# Side-chain chemistry at a nanobody interface with DNA-3-methyladenine glycosylase 1

A surface that mixes charged and nonpolar groups requires a binder to cover the nonpolar patches without stranding charges away from water. The largely helical site on *Microbulbifer* DNA-3-methyladenine glycosylase 1 posed this problem, with arginines and a glutamate set among aromatic and aliphatic side chains. All structures and outcomes described here were computational predictions, untested by experiment.

Target sequence: MRSFDDIEAPVIERFGSRKALDAELAKPKSKAVLRKVPDDRWLSEASRAVMQAGFNWTVVRKKWSRIEEIFHGFDLHHCAFMPDEGLEDVMKQDGMIRHWAKTKAIRDNATFFFELSRSHNGLGNYFASWEPTSYVENLRALQKGGSRLGGRTGQIFLRRMGVDSPIFSPDMVLALVREGVVLKSPSSKKDLTAVQEALTQWQSESKRSLNEISQILAYSVG

Starting nanobody: QVQLVESGGGSVQAGGSLRLSCAASGYAIKRSAVAWFRQAPGKGDERVAVIFTRTGVANYADSVKGRFTISQDNAKNTVYLQMNSLKPEDTALYYCASGLDGGFDELYENWGQGTQVTVSS

Backbone model:
Amino acid sequence: MRSFDDIEAPVIERFGSRKALDAELAKPKSKAVLRKVPDDRWLSEASRAVMQAGFNWTVVRKKWSRIEEIFHGFDLHHCAFMPDEGLEDVMKQDGMIRHWAKTKAIRDNATFFFELSRSHNGLGNYFASWEPTSYVENLRALQKGGSRLGGRTGQIFLRRMGVDSPIFSPDMVLALVREGVVLKSPSSKKDLTAVQEALTQWQSESKRSLNEISQILAYSVG
Amino acid sequence: QVQLVESGGGSVQAGGSLRLSCAASGYAIKRSAVAWFRQAPGKGDERVAVIFTRTGVANYADSVKGRFTISQDNAKNTVYLQMNSLKPEDTALYYCASGLDGGFDELYENWGQGTQVTVSS
């Protein structure tokens, strides 16, 4: 794989300067900001990402205010202890997206988040504890403990909440393949370990967040 | 509250031109990426152009390169799509979107309702 300076150089040139490129890059929120985010906001955004996966994103967005009401503002305790009969009642509500497996995933993720919240004194503290050098370990734990938070869905959730995370978009995957990090979209432990090593090396070289590295990799292909 | 409102759609014969407008309210476009998407009948959404509004850098889908131009007017808080040499294949609902991260379609958080463009042969 090339140095990050070599990858970044043509992107910088396209934007006119490093300063101009930096102005167009989104950055993660600070740990202090993340710690203040209430538990219900983490569950709401995870649930929205699950509902949007493979579906019309605008439809989900337009319905989300109503879905917030149906799930009682995504109160973590309420959602975590909802029985199957409660989920069936949710499925009948006007404005709900009628997808059983995704609806169950909201409750299952609430149960998972409830446990994380108890053990970390809040989900904000849990997600603020993530470091770039252990990103893949944390991503795998999120994917194993959660429901339907695998692949890009989990990363979209993290990025929307302001957690420092890449997104394995088609363009980023093309960049990773170009650099010889992986042969295809990373999903196995072996592939994700190779990606973590590459991200750690590029972060060390550039001092950039994973957000910024991900964006620059995508821009380097498109 | 952020709103994006498209205008300038309509019917035109092949070879003609249209200019679409995306007027923003509730935030300043100079601090975001703004893109035009289109949805043709029987097809998924396609991002046709993006402008990185802090720098004015633009990217285009191959299907529209050389024919479409995206631009901004920060004073009017508006992004434009100039569409020249229109083809029947350009017939679609055109809508704009904005987000802080222009490299990933999934991170466009604000979406307009769309304006119809119909190109007849």

Residues were numbered sequentially along each chain, without an antibody numbering scheme. Each design was made from, and compared with, the best one so far, called the parent sequence.

## The aromatic contacts of CDR2 and CDR3

The first design carried S32K/F104D. S32 in CDR1 had no stable contact, whereas F104 in CDR3 lay against target I167, S169, S214, Q215 and A218. The pair was predicted to be harmful. D104 formed a salt bridge with target R152 but kept only I167 of the ring's partners, and K32 remained unengaged. Elsewhere, binder Q39 gained a hydrogen bond to target N56, while binder E109 lost its salt bridges to target R48 and R160. The new ion pair apparently did not repay the losses in this setting.

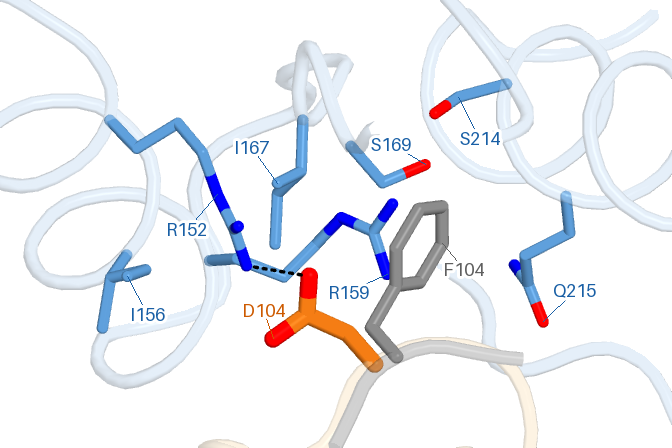
F104D beside target R152, I167, S169 and Q215, with the old side chain gray, the new one orange and target residues blue. Here and below, any dashes link polar atoms that lie close in one sampled model; the discussion ignores those that don't recur across predictions.

F52N/L100M altered a CDR2 ring that rested on target F15, E24 and Y219, and a CDR3 leucine that grazed target E24 and A26. This design scored far below the parent sequence. It could not be placed reliably, so its contacts were unknown, but a small polar amide was probably a poor substitute between aromatic neighbours.

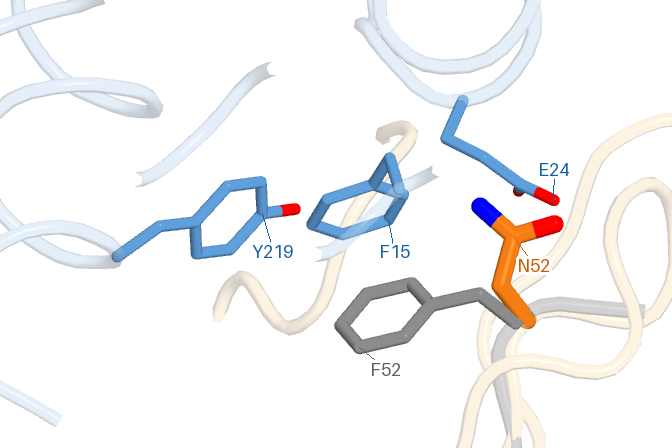
F52N, superimposed on the parent pose, with target F15, E24 and Y219.

F52R/D101N replaced the same ring along with D101, which formed a salt bridge with target R159 and touched target Q215. The predicted effect was strongly negative, again without a dependable binding geometry. Both replacements of F52 were consistent with a need for the ring, although losing the charge at 101 could also have mattered.

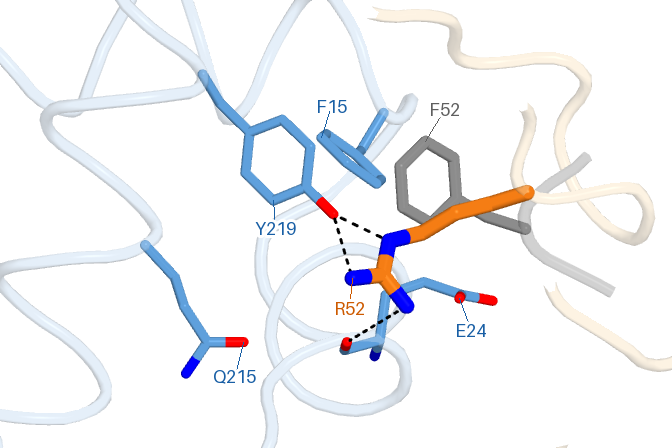
F52R with target F15, E24, Q215 and Y219.

## The surfaces around target W57 and E24

In G103S/E106A, the glycine had only brushed target Y219. The glutamate had lain against target W57 and I156, paired with R152 and hydrogen-bonded through its backbone to R160. The mutations were expected to enhance affinity and were carried forward. A106 kept these contacts except the salt bridge, while S103 met target Q215 and Y219 and made a backbone hydrogen bond to the latter. Binder F104 exchanged target S214, Q215 and A218 for R152 and I156. A better-seated loop was a plausible explanation, though neither mutation was tested alone.

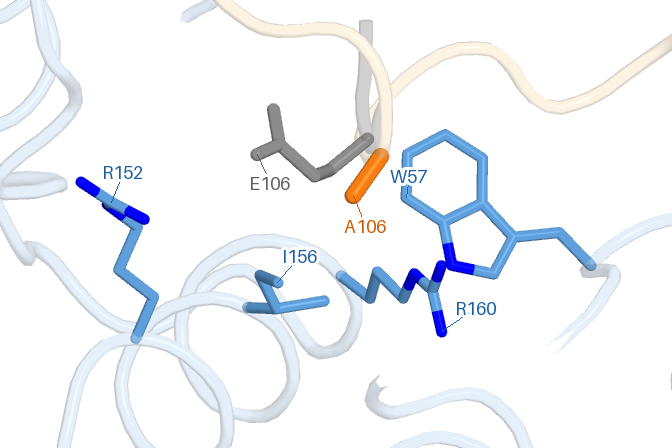
E106A with target W57, R152, I156 and R160.

Next came T55N/G102M. T55 had fitted against target F15, A20 and E24, hydrogen-bonding to E24 through both side chain and backbone; G102 had skimmed target Y219. The design was expected to be a much weaker binder. Its pose shifted, N55 scarcely reached E24, and M102 found no lasting partner. Binder R54 gained a salt bridge to target E24, but CDR3 lost packing against target Q215, Y219 and S169. Either the loss of threonine's close fit or the bulk of methionine could have been responsible.

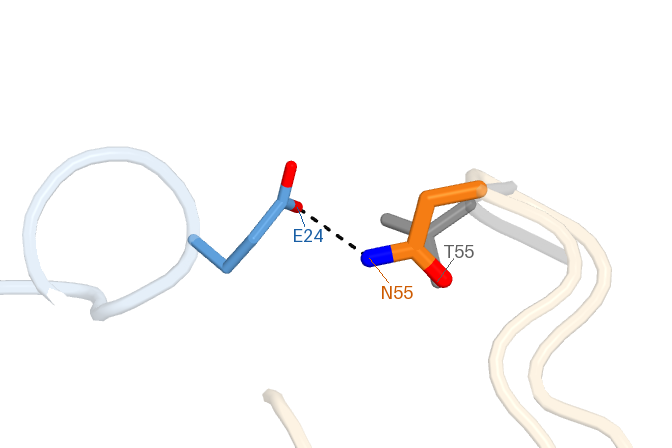
T55N near target E24, with the parent superimposed on the variant's pose.

R54N/L100R changed an arginine that contacted target A23 and E24 and hydrogen-bonded to the A23 backbone, together with the peripheral leucine near target E24 and A26. It scored above the parent sequence and replaced it. N54 gave up A23 but retained the packing and backbone hydrogen bond to E24, and R100 stayed as marginal as the leucine. These contacts did not explain the gain.

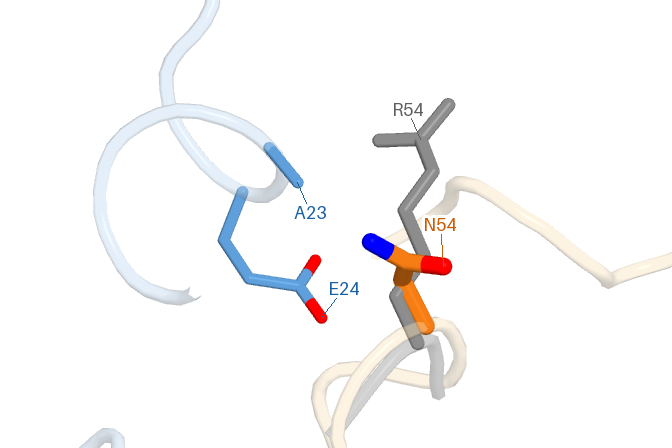
R54N with target A23 and E24.

R100V/A106G exchanged that lightly engaged arginine and the alanine lying against target W57 and I156. The combination was predicted to be very harmful. The nanobody adopted a different pose, with V100 out of stable contact and G106 just reaching target D171. Glycine may have removed useful packing and loosened the loop, although a contribution from position 100 could not be excluded.

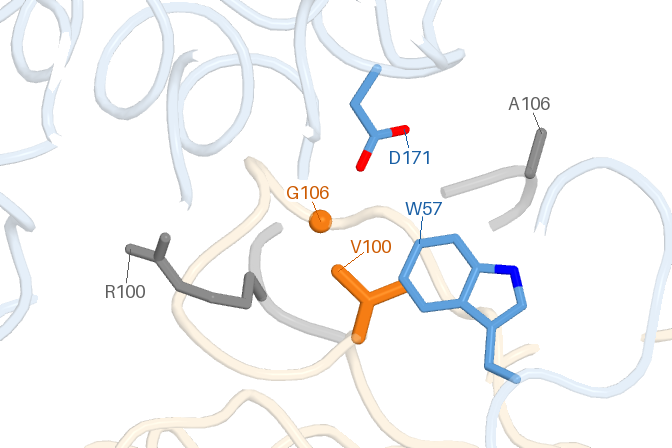
R100V/A106G with target W57 and D171, the parent superimposed on the variant's pose.

## CDR3 between target Y219 and R152

G102M/E109Q involved the glycine beside target Y219 and a glutamate whose backbone hydrogen-bonded to target R61. It was expected to reduce affinity sharply, and no trustworthy pose emerged. Because glutamine could in principle preserve a backbone bond, methionine at 102 was the likelier cause.

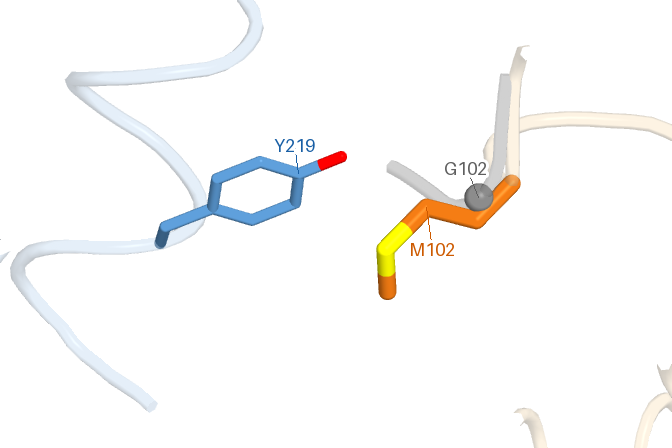
G102M with target Y219.

In V57T/S103R, the binder's valine had contacted target R14 and F15, and its serine target Q215 and Y219. This design fell far below the parent sequence, and its position on the target remained uncertain. Arginine might have been crowded, or repelled by target R159, while threonine added polarity beside an aromatic ring.

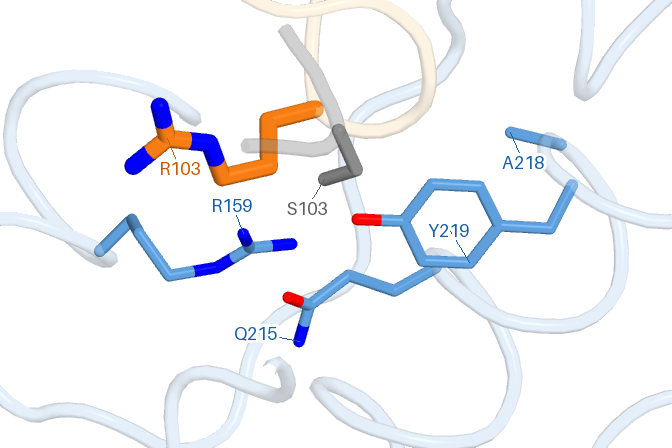
S103R with target R159, Q215, A218 and Y219.

G102A/F104D changed the glycine near target Y219 and the ring that now lay against target R152, I156, I167, S169 and P170. The predicted effect was positive, and the design became the parent sequence. D104 formed a salt bridge with R152 and kept I167 and S169, while A102 made a backbone hydrogen bond to Y219. Binder S103 traded its own bond to Y219 for hydrogen bonds to target R159 and S169. Since F104D had also appeared in the unfavorable first design, its value probably depended on context. Removal of binder E106 may have freed target R152 for a new partner, or A102 may have supplied the benefit.

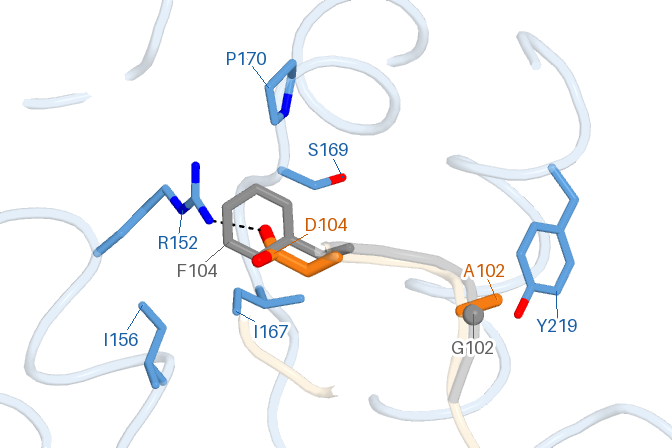
G102A/F104D with target R152, I156, I167, S169, P170 and Y219.

## The rim of the interface

T53R/Y108F altered a threonine in glancing contact with target E24 and a tyrosine that by then had no persistent partner. The pair was predicted to be harmless but brought no gain and was not kept. R53 hardly engaged E24 despite its opposite charge, and F108 made no stable contact, which probably explained the indifference.

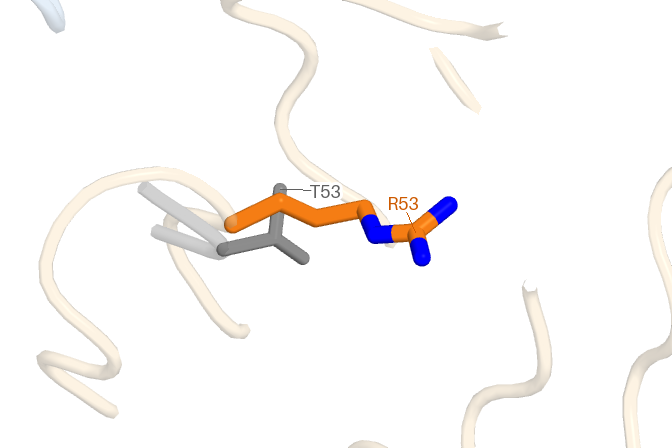
T53R, with no target residue close enough to be drawn.

R31V/Y108F combined positions that both lacked regular contact with the target. It scored about level with the parent sequence, which was retained. Neither new side chain engaged the target. Binder E109 regained salt bridges to target R48 and R160, and binder L107 lost target I167, with no evident net effect.

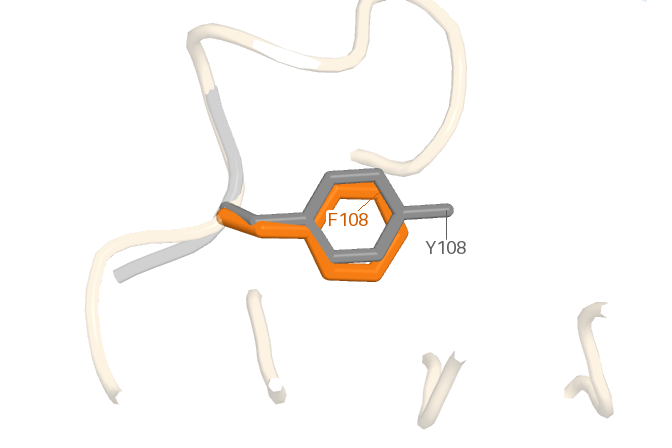
Y108F, with no target residue near enough to show.

S32K/T53R revisited the unengaged CDR1 serine and the threonine bordering target E24. Predicted affinity was essentially unchanged, and the parent sequence stood. K32 found no partner and R53 remained marginal, suggesting that these positions tolerated positive charge without using it.

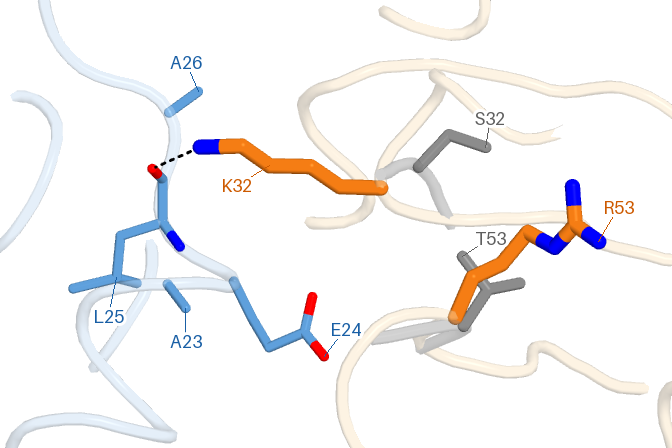
S32K/T53R with target A23, E24, L25 and A26.

## The hydrogen-bonding positions of CDR2 and CDR3

N54P/A102M replaced residues whose backbones hydrogen-bonded to target E24 and Y219, respectively. A large loss of affinity was predicted. P54 still touched E24 but lost the bond, consistent with proline's lack of an amide hydrogen. M102 only grazed Y219, and binder S103 lost target S169 and Q215, although CDR3 gained packing on target I156 and I167. Both mutations plausibly disturbed backbone interactions.

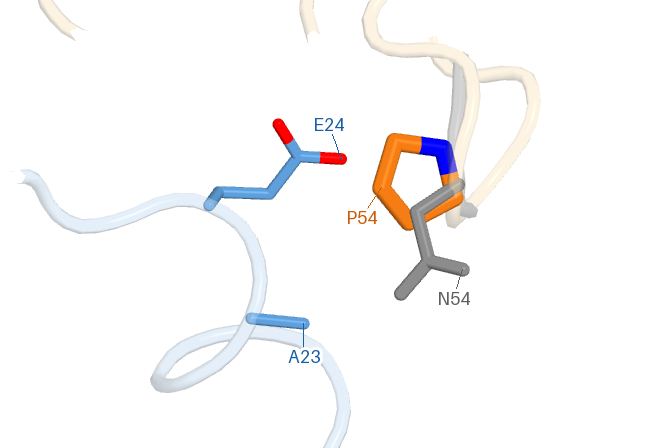
N54P with target A23 and E24.

S103V/D104S removed the hydroxyl bonded to target R159 and the carboxylate paired with target R152. The design was expected to be a weaker binder. V103 retained only target Q215, S104 made faint contact with target I156 and I167, and binder A102 lost its bond to target Y219. The polar side chains therefore seemed to help position their neighbours.

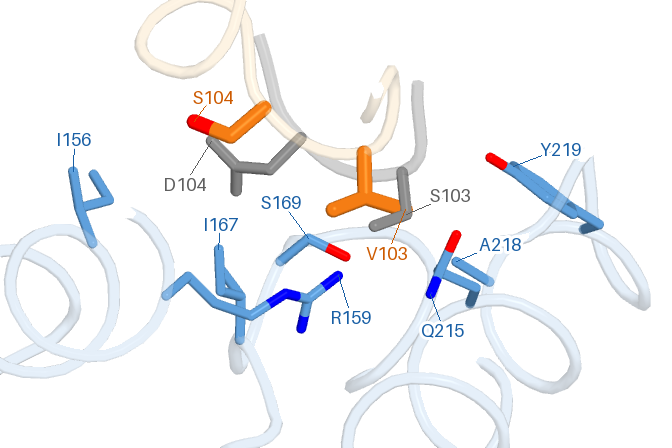
S103V/D104S with target I156, R159, I167, S169, Q215 and Y219.

In N59E/L107Y, the asparagine had hydrogen-bonded to the backbone of target G222, and the leucine had rested on target R159 and I167. The predicted effect was severely negative, and the complex could not be modelled with confidence. Glutamate's inability to donate a side-chain hydrogen bond and tyrosine's greater size were both possible causes.

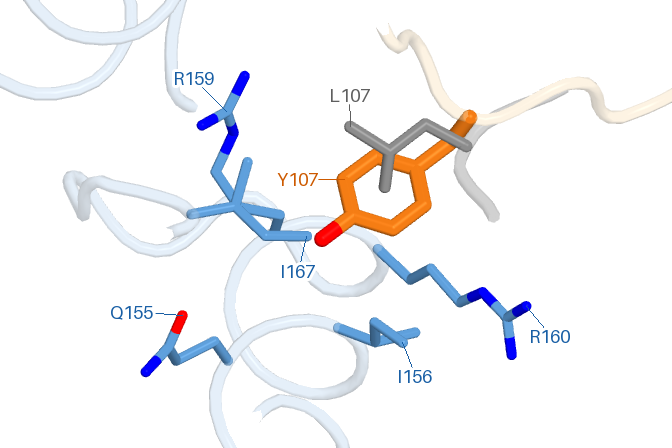
L107Y, superimposed on the parent pose, with target Q155, I156, R159, R160 and I167.

## The interface as a whole

The best design carried R54N/L100R/G102A/G103S/F104D/E106A. It scored far above the starting nanobody, and its interface was predicted with confidence.

Final sequence: QVQLVESGGGSVQAGGSLRLSCAASGYAIKRSAVAWFRQAPGKGDERVAVIFTNTGVANYADSVKGRFTISQDNAKNTVYLQMNSLKPEDTALYYCASGRDASDDALYENWGQGTQVTVSS

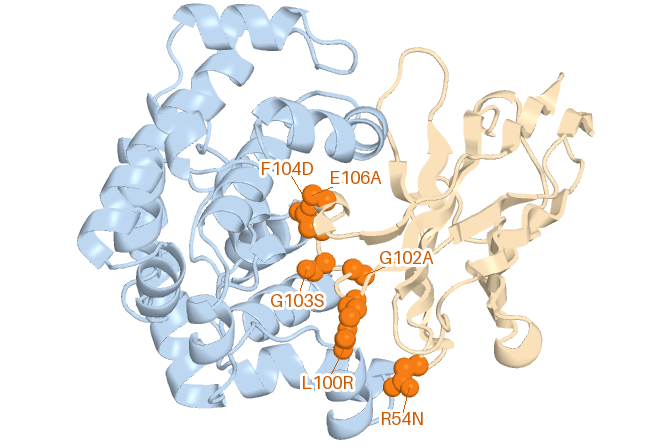
The final complex, with the target pale blue, the binder pale orange and side chains differing from the start as orange spheres.

Because mutations came in pairs, preferences at single positions remained inferences. In CDR2, the predictions favored an aromatic F52 against target F15 and Y219, with T55 and the backbone of residue 54 hydrogen-bonded to target E24, and V57 and N59 left in place. In CDR3, they favored compact residues: D101 and D104 opposite target R159 and R152, A102 beside target Y219, a hydrogen-bonding S103, and A106 against target W57 and I156, followed by the aliphatic L107. Binder positions 31, 32, 53 and 108 tolerated the substitutions tried. The predictions disfavored designs with a polar residue at 52, proline at 54, asparagine at 55, methionine at 102, arginine or valine at 103, serine at 104, glycine at 106 or tyrosine at 107.